Designing a nanobody against Geoglobus acetivorans Rpn11

The target is the proteasome-associated protease Rpn11: MQLSEDMVVKFKISKKVWDFLRSVVQSDFERCGLLFGRGDVVLQAIEIENIRKSPVEFELSPLESLKAFEEAEEKNLEVVGVWHTHLQNATPSAKDIQGMKNFPGLWIISSRKEIRGYVLEREVLEVELEII

The starting nanobody is: QVKLEESGGGLVQAGGSLRLSCAASERIDPNYGMAWFRQAPGAEREFVAVIRWFLGIPYYADSVKGRFTISRDNAKVTVYLQMNNLKREDTAVYFCAVARYRGKTLRPEDVDYWGQGTQVTVSS

The site combines hydrophobic target residues from helices (Leu66, Phe69), strands (Leu34, Val79, Val82) and loops (Leu60, Phe103, Pro104) with the acidic Glu70, Glu73 and Glu78. Numbering is sequential along each chain, not by an antibody scheme. All structures and effects here are computed predictions, and real binding may differ. Each mutant is built from the best design so far, the baseline, which at first has no reliable placement on the target.

1. What does Ile28Leu + Pro30Met + Tyr101Trp do, given that the original residues have no dependable contacts? It is predicted to stabilize the complex greatly and becomes the baseline. In CDR1, Met30 lies against target Val79, Gly81, Val82 and Phe103, while Leu28 grazes target Pro104. Trp101 in CDR3 just reaches target Glu73. Flexible, nonpolar methionine plausibly suits its hydrophobic patch, though the three substitutions share the credit.

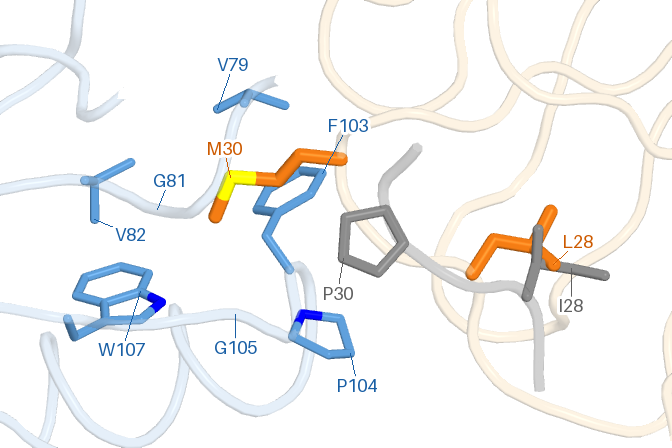
Pro30Met and Ile28Leu near target Val79, Phe103 and Pro104, with old side chains gray, new ones orange and target residues blue. These views use one predicted model apiece and draw its polar contacts as dashes; the discussion ignores those that don't recur across predictions.

2. How does Arg27Tyr + Leu28Phe + Phe54Ser fare? Arg27 hydrogen-bonds to the backbone of target Lys101 and, like Leu28, meets target Pro104. Phe54 in CDR2 nestles among target Leu34, Leu60, Phe69, Val82 and Phe103. The mutant is predicted to destabilize the complex severely, leaving no reliable placement. Small, polar serine probably cannot fill the ring's space, and losing arginine may add to the cost.

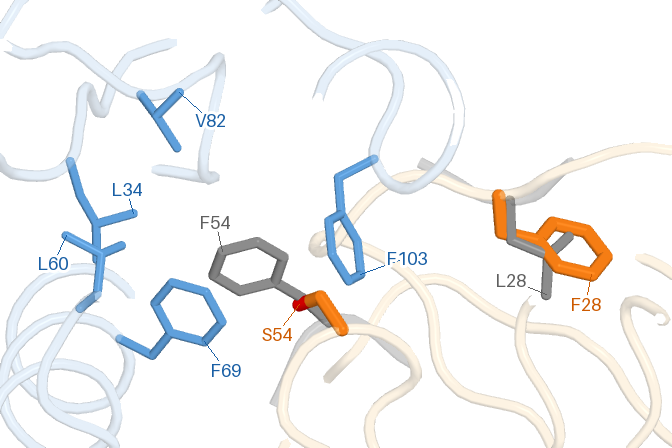
Phe54Ser and Leu28Phe overlaid on the baseline pose, with target Leu34, Phe69 and Phe103.

3. What follows from Gly33Ser + Gly103Ser? Gly33 has no lasting target contact, while the Gly103 backbone hydrogen-bonds to target Glu73. The pair is predicted to stabilize the complex and is kept. Neither serine holds a steady contact at this stage, so contacts do not explain the gain. Replacing glycines may limit loop flexibility.

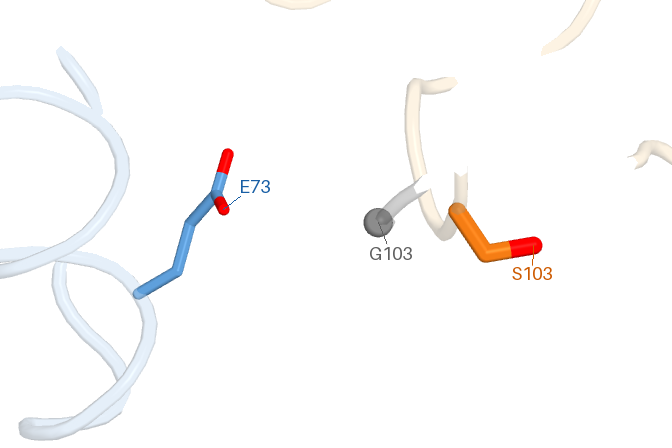
Gly103Ser with target Glu73.

4. What about Asp29Thr + Trp53Leu, where the old residues brush target Pro104 and Phe103, respectively? This mutant is predicted to destabilize the complex and is dropped. Thr29 rests against target Pro104, with which Met30 gains a backbone hydrogen bond. However, Leu53 makes no steady contact and binder Asn74 leaves target Phe103, losses that may outweigh the gains.

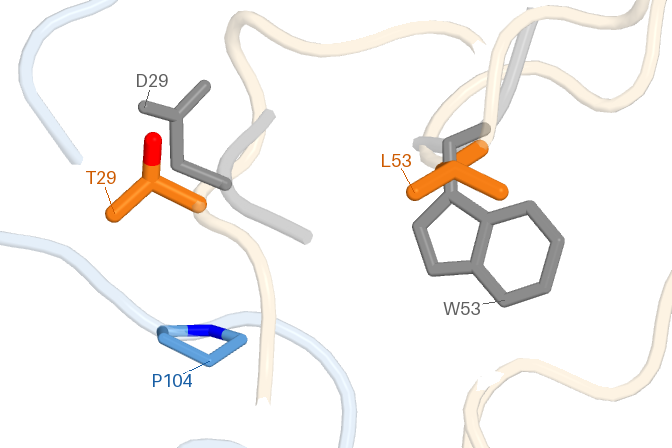
Asp29Thr and Trp53Leu with target Pro104.

5. How does Arg27Lys + Phe54Leu + Leu55Phe compare? Arg27 meets target Lys101 and Pro104, Phe54 occupies its hydrophobic cluster, and Leu55 lies along target Ser65, Leu66 and Phe69. Strong destabilization is predicted, with no credible binding arrangement. Each substitution preserves charge or hydrophobicity, suggesting that shape matters at one or more of these positions.

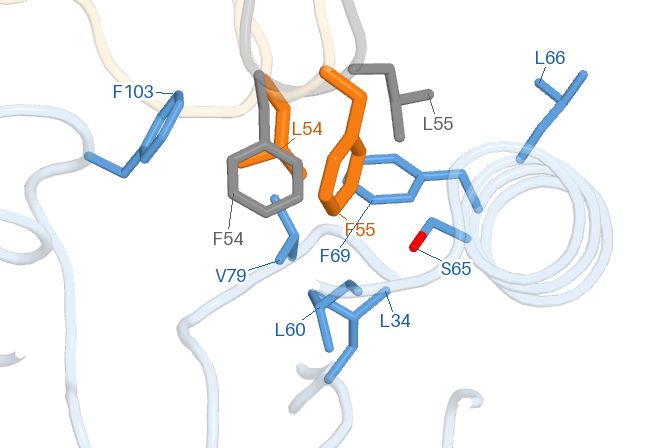
Phe54Leu and Leu55Phe overlaid on the baseline pose, with target Leu60, Leu66 and Phe69.

6. What happens with Leu28Lys + Asn31Thr + Leu55Phe? Leu28 skims target Pro104, Asn31 touches target Glu78 and hydrogen-bonds to the backbone of target Val79, and Leu55 sits against the target helix. The combination is predicted to destabilize the complex greatly, and the pose becomes uncertain. Threonine may miss asparagine's hydrogen bond, or phenylalanine may crowd the helix.

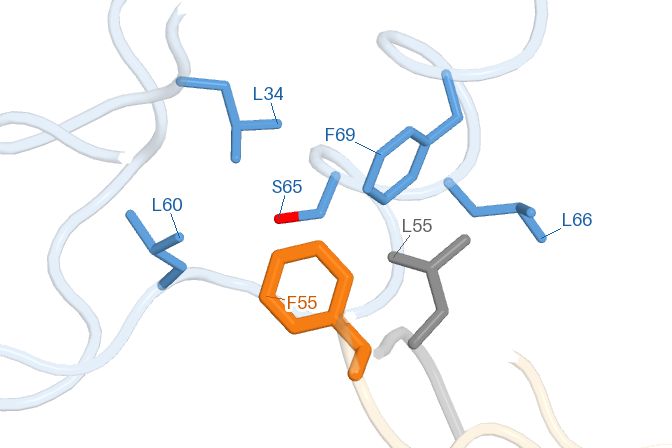
Leu55Phe with target Ser65, Leu66 and Phe69.

7. What is the effect of Arg27Glu + Met30Tyr + Trp101Tyr? Arg27 bonds to the target Lys101 backbone, Met30 covers the patch around target Val79, and Trp101 now hydrogen-bonds to target Glu73. The prediction is a much less stable complex with no settled geometry. Glutamate cannot donate arginine's hydrogen bond, and rigid tyrosine may fit poorly where methionine can bend.

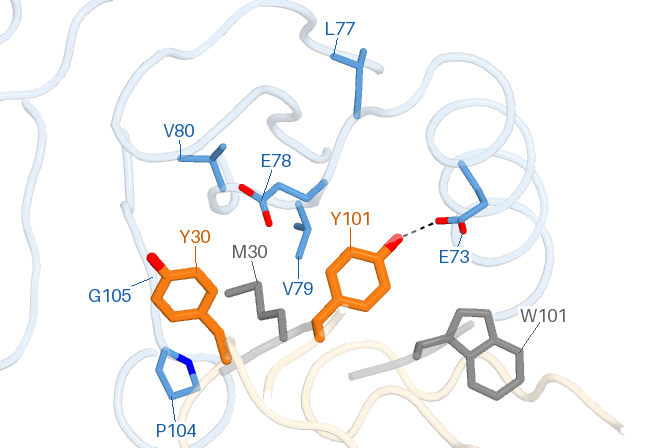
Met30Tyr and Trp101Tyr with target Glu73, Val79 and Pro104.

8. Where does Ile57Leu + Arg100Met lead? Ile57 leans on target Leu66, and Arg100 forms a salt bridge with target Glu78. The pair is predicted to destabilize the complex. Leu57 keeps its contact and binder Asn31 gains packing against target Val79, but Met100 only grazes the glutamate. The lost charge pairing is the likelier cause.

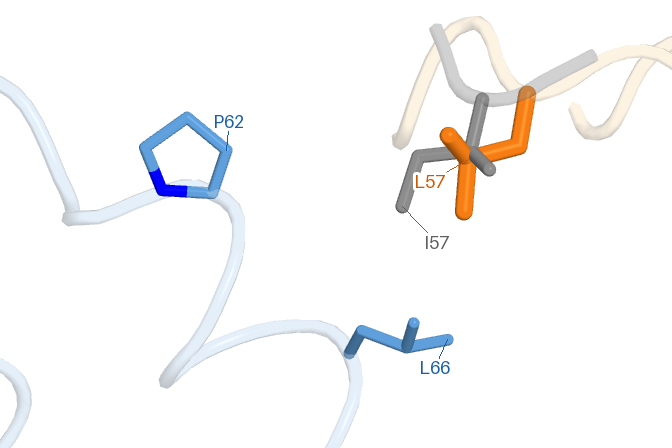
Ile57Leu with target Pro62 and Leu66.

9. What does Met30Pro + Ala99Gly + Trp101Tyr bring? Met30 sits on its hydrophobic patch, Trp101 bonds to target Glu73, and Ala99 has no steady target partner. This mutant is predicted to destabilize the complex sharply. It restores two starting residues and, like the start, lacks a dependable pose, suggesting that Met30, Trp101 or both anchor the interface.

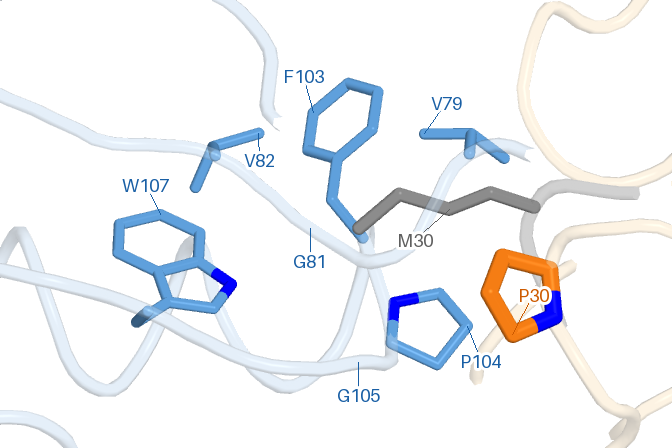
Met30Pro with target Val79, Val82 and Phe103.

10. How does the complex respond to Leu28Pro + Asn31Leu + Arg100Gly? Leu28 lightly meets target Pro104, Asn31 bonds to the target Val79 backbone, and Arg100 pairs with target Glu78. A large destabilization is predicted, and no clear placement survives. Neither leucine nor glycine can replace those polar side-chain interactions, and proline may also distort CDR1.

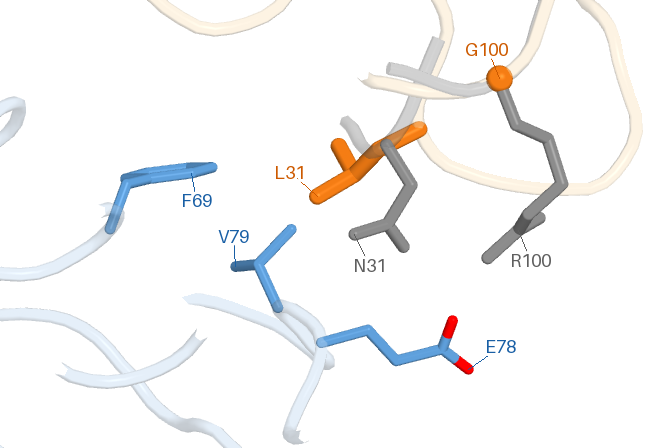
Asn31Leu and Arg100Gly overlaid on the baseline pose, with target Glu78 and Val79.

11. What comes of Asp29Thr + Thr105Gly + Leu106Tyr? Asp29 brushes target Pro104, while the two CDR3 residues have no lasting target contacts. The mutant is predicted to stabilize the complex and becomes the baseline. Thr29 settles against target Pro104, and Met30, Ile57 and Trp101 gain target Trp107, Pro62 and Phe69, respectively. Binder Asn31 loses its packing on target Glu78 and its bond to target Val79, and binder Arg52 loses a salt bridge to target Glu73. Added nonpolar packing may outweigh these losses, with Gly105 and Tyr106, still off the interface, perhaps reshaping CDR3.

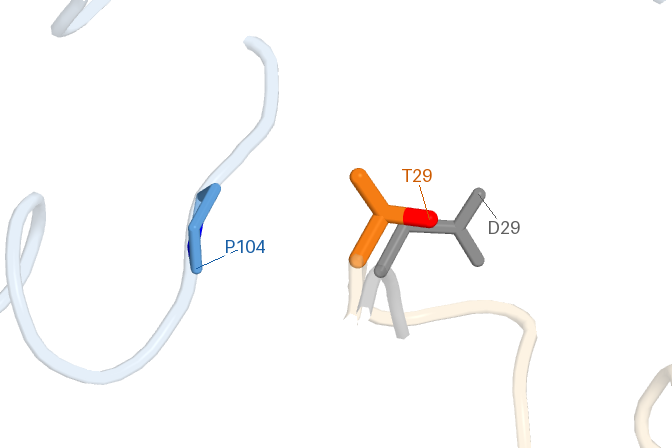
Asp29Thr with target Pro104.

12. What about Asn31Tyr + Leu55Phe, with Asn31 now hydrogen-bonded to target Glu78 and Leu55 still on the target helix? The pair is predicted to destabilize the complex heavily, leaving its arrangement unresolved. Either ring may be too bulky. Every mutant containing Leu55Phe has fared badly, though none tests it alone.

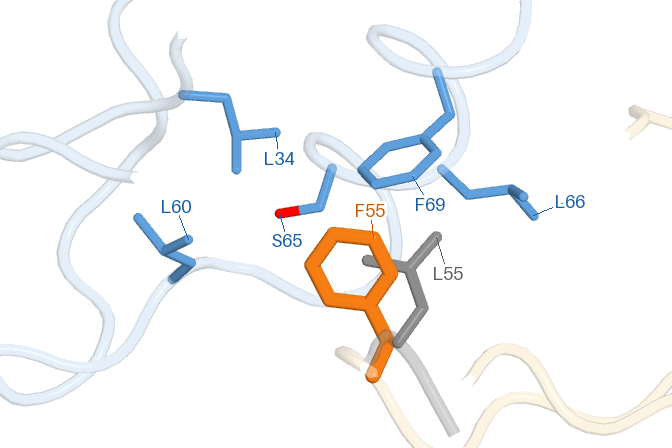
Leu55Phe beside target Ser65, Leu66 and Phe69.

13. How does Arg52Ser + Trp53Leu + Pro58Thr fare? Of these CDR2 residues, only Trp53 reaches the target, skimming its Asn102 and Phe103. The trio is predicted to stabilize the complex greatly and is carried forward. Leu53 grazes target Phe103, Ser52 and Thr58 have no steady target partners, and binder Asn31 regains packing on target Glu78. Contacts with target Trp107 and Pro62 are among those lost, so contacts explain little of the gain. Trp53Leu also appeared in the unfavorable fourth mutant, hinting that its neighbors and the loop's shape matter.

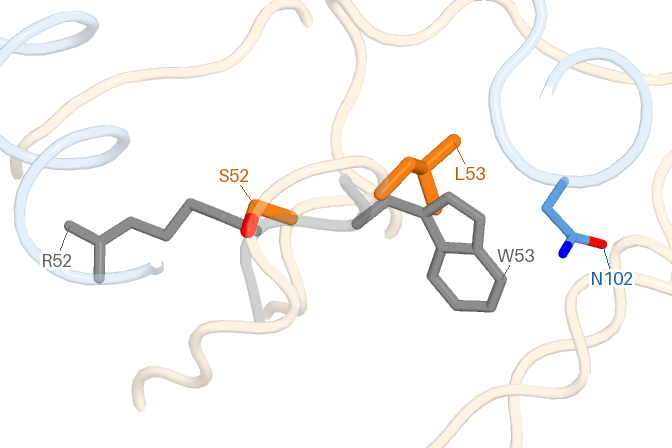
Trp53Leu and Arg52Ser with target Asn102.

14. What does Thr29Asp + Met30Pro + Trp101Tyr do? Thr29 rests on target Pro104, Met30 adds a backbone-to-backbone hydrogen bond with that proline to its own packing, and Trp101 spans target Phe69, Glu70 and Glu73. These reversions are predicted to destabilize the complex severely, with no trustworthy pose. Proline has no backbone NH to donate, and tyrosine's smaller ring probably covers less of the helix.

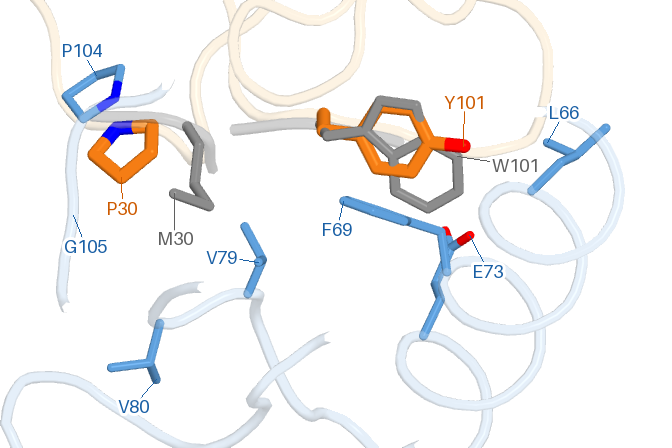
Met30Pro and Trp101Tyr with target Phe69, Glu73, Val79 and Pro104.

15. What happens when Met30Ser + Trp101Phe replaces the residues covering the target's Val79 patch and Phe69 helix? The complex is predicted to be strongly destabilized. Ser30 hydrogen-bonds to the target Pro104 backbone but loses methionine's packing, while Phe101 retains only target Phe69. Binder Phe54 trades target Leu60 and Phe69 for Val79 and Gly81, perhaps shifting into the vacated space. A hydrogen bond apparently cannot make up for so much lost packing.

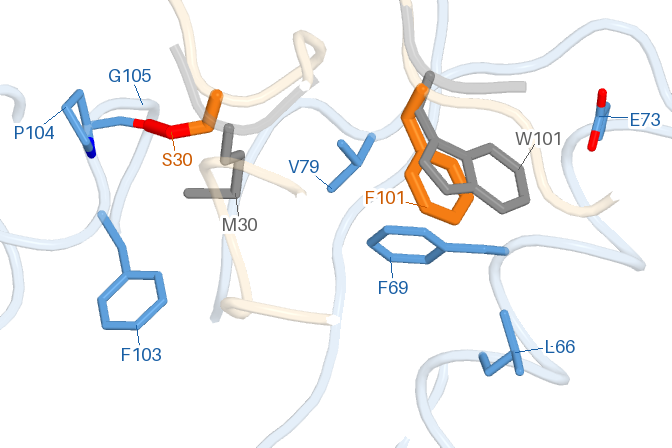
Met30Ser and Trp101Phe with target Phe69, Val79 and Pro104.

16. How does Glu26Asp + Leu53Tyr compare? Glu26 has no steady target contact, and Leu53 just reaches target Phe103. The mutant is predicted to destabilize the complex. Tyr53 brushes target Asn102, Phe103 and Pro104, and binder Asn74 gains a hydrogen bond to the target Asn102 backbone, but binder Thr29 loses its packing on target Pro104. The larger ring may disturb how CDR1 meets this loop.

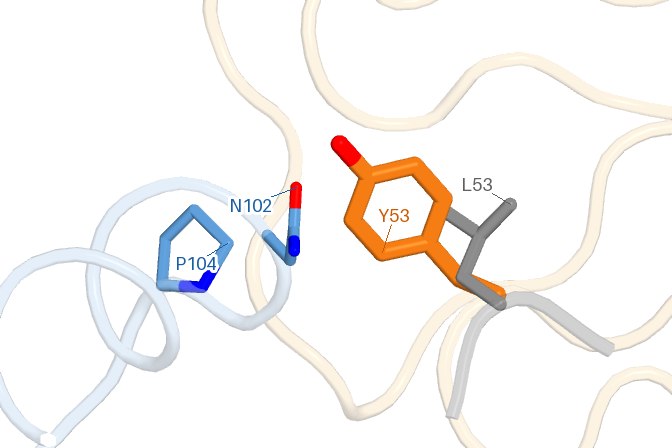
Leu53Tyr with target Asn102 and Pro104.

17. What results from Arg27Thr + Phe54Ile? Arg27 engages target Lys101 and Pro104, while Phe54 contacts target Leu34, Leu60, Phe69, Val82 and Phe103. The pair is predicted to destabilize the complex greatly. Thr27 keeps only target Pro104, Ile54 keeps only target Phe69 and Phe103, and binder Asn31 loses target Glu78. Both shorter, branched side chains probably lack the necessary reach.

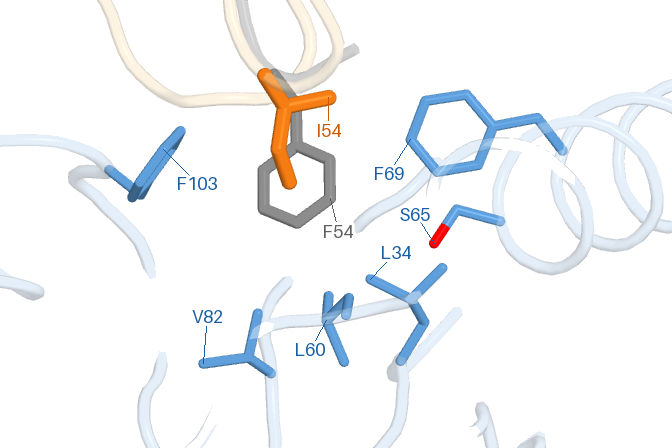
Phe54Ile with target Leu34, Leu60, Phe69, Val82 and Phe103.

The best design is mutant 13, predicted to form a far more stable complex than the start. It carries Ile28Leu + Asp29Thr + Pro30Met + Gly33Ser + Arg52Ser + Trp53Leu + Pro58Thr + Tyr101Trp + Gly103Ser + Thr105Gly + Leu106Tyr.

Its sequence is: QVKLEESGGGLVQAGGSLRLSCAASERLTMNYSMAWFRQAPGAEREFVAVISLFLGITYYADSVKGRFTISRDNAKVTVYLQMNNLKREDTAVYFCAVARWRSKGYRPEDVDYWGQGTQVTVSS

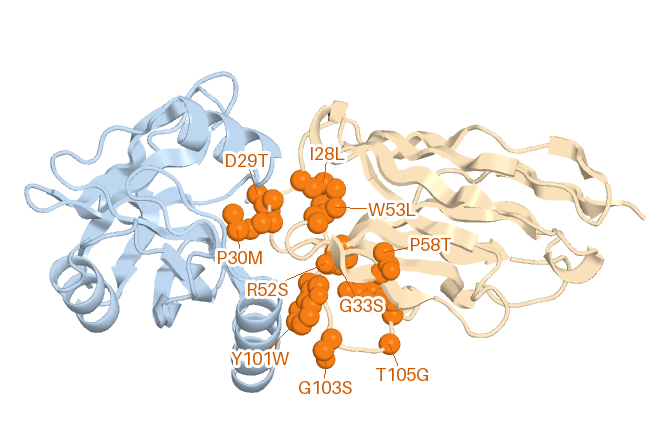
The final complex, with the target pale blue, the binder pale orange and side chains that differ from the start as orange spheres.

The predictions favor a binder with a closely fitted hydrophobic center: flexible Met30 on target Val79, Gly81, Val82 and Phe103, and aromatic Phe54 reaching target Leu34, Leu60 and Phe69. Along the target helix, they favor aliphatic Leu55 and Ile57 and the broad ring of Trp101, while Thr29 rests on target Pro104.

Around this center they favor polar partners: Arg27 for the target Lys101 backbone, and Asn31 and Arg100 for target Glu78. Binder Ser103 also hydrogen-bonds to target Glu73 in the final model. The changes to avoid appear to be shrinking binder position 27, 54 or 101, placing proline, serine or tyrosine at 30 or phenylalanine at 55, replacing Asn31, and removing the charge at 100. Because the substitutions always come in groups, each of these preferences remains an inference.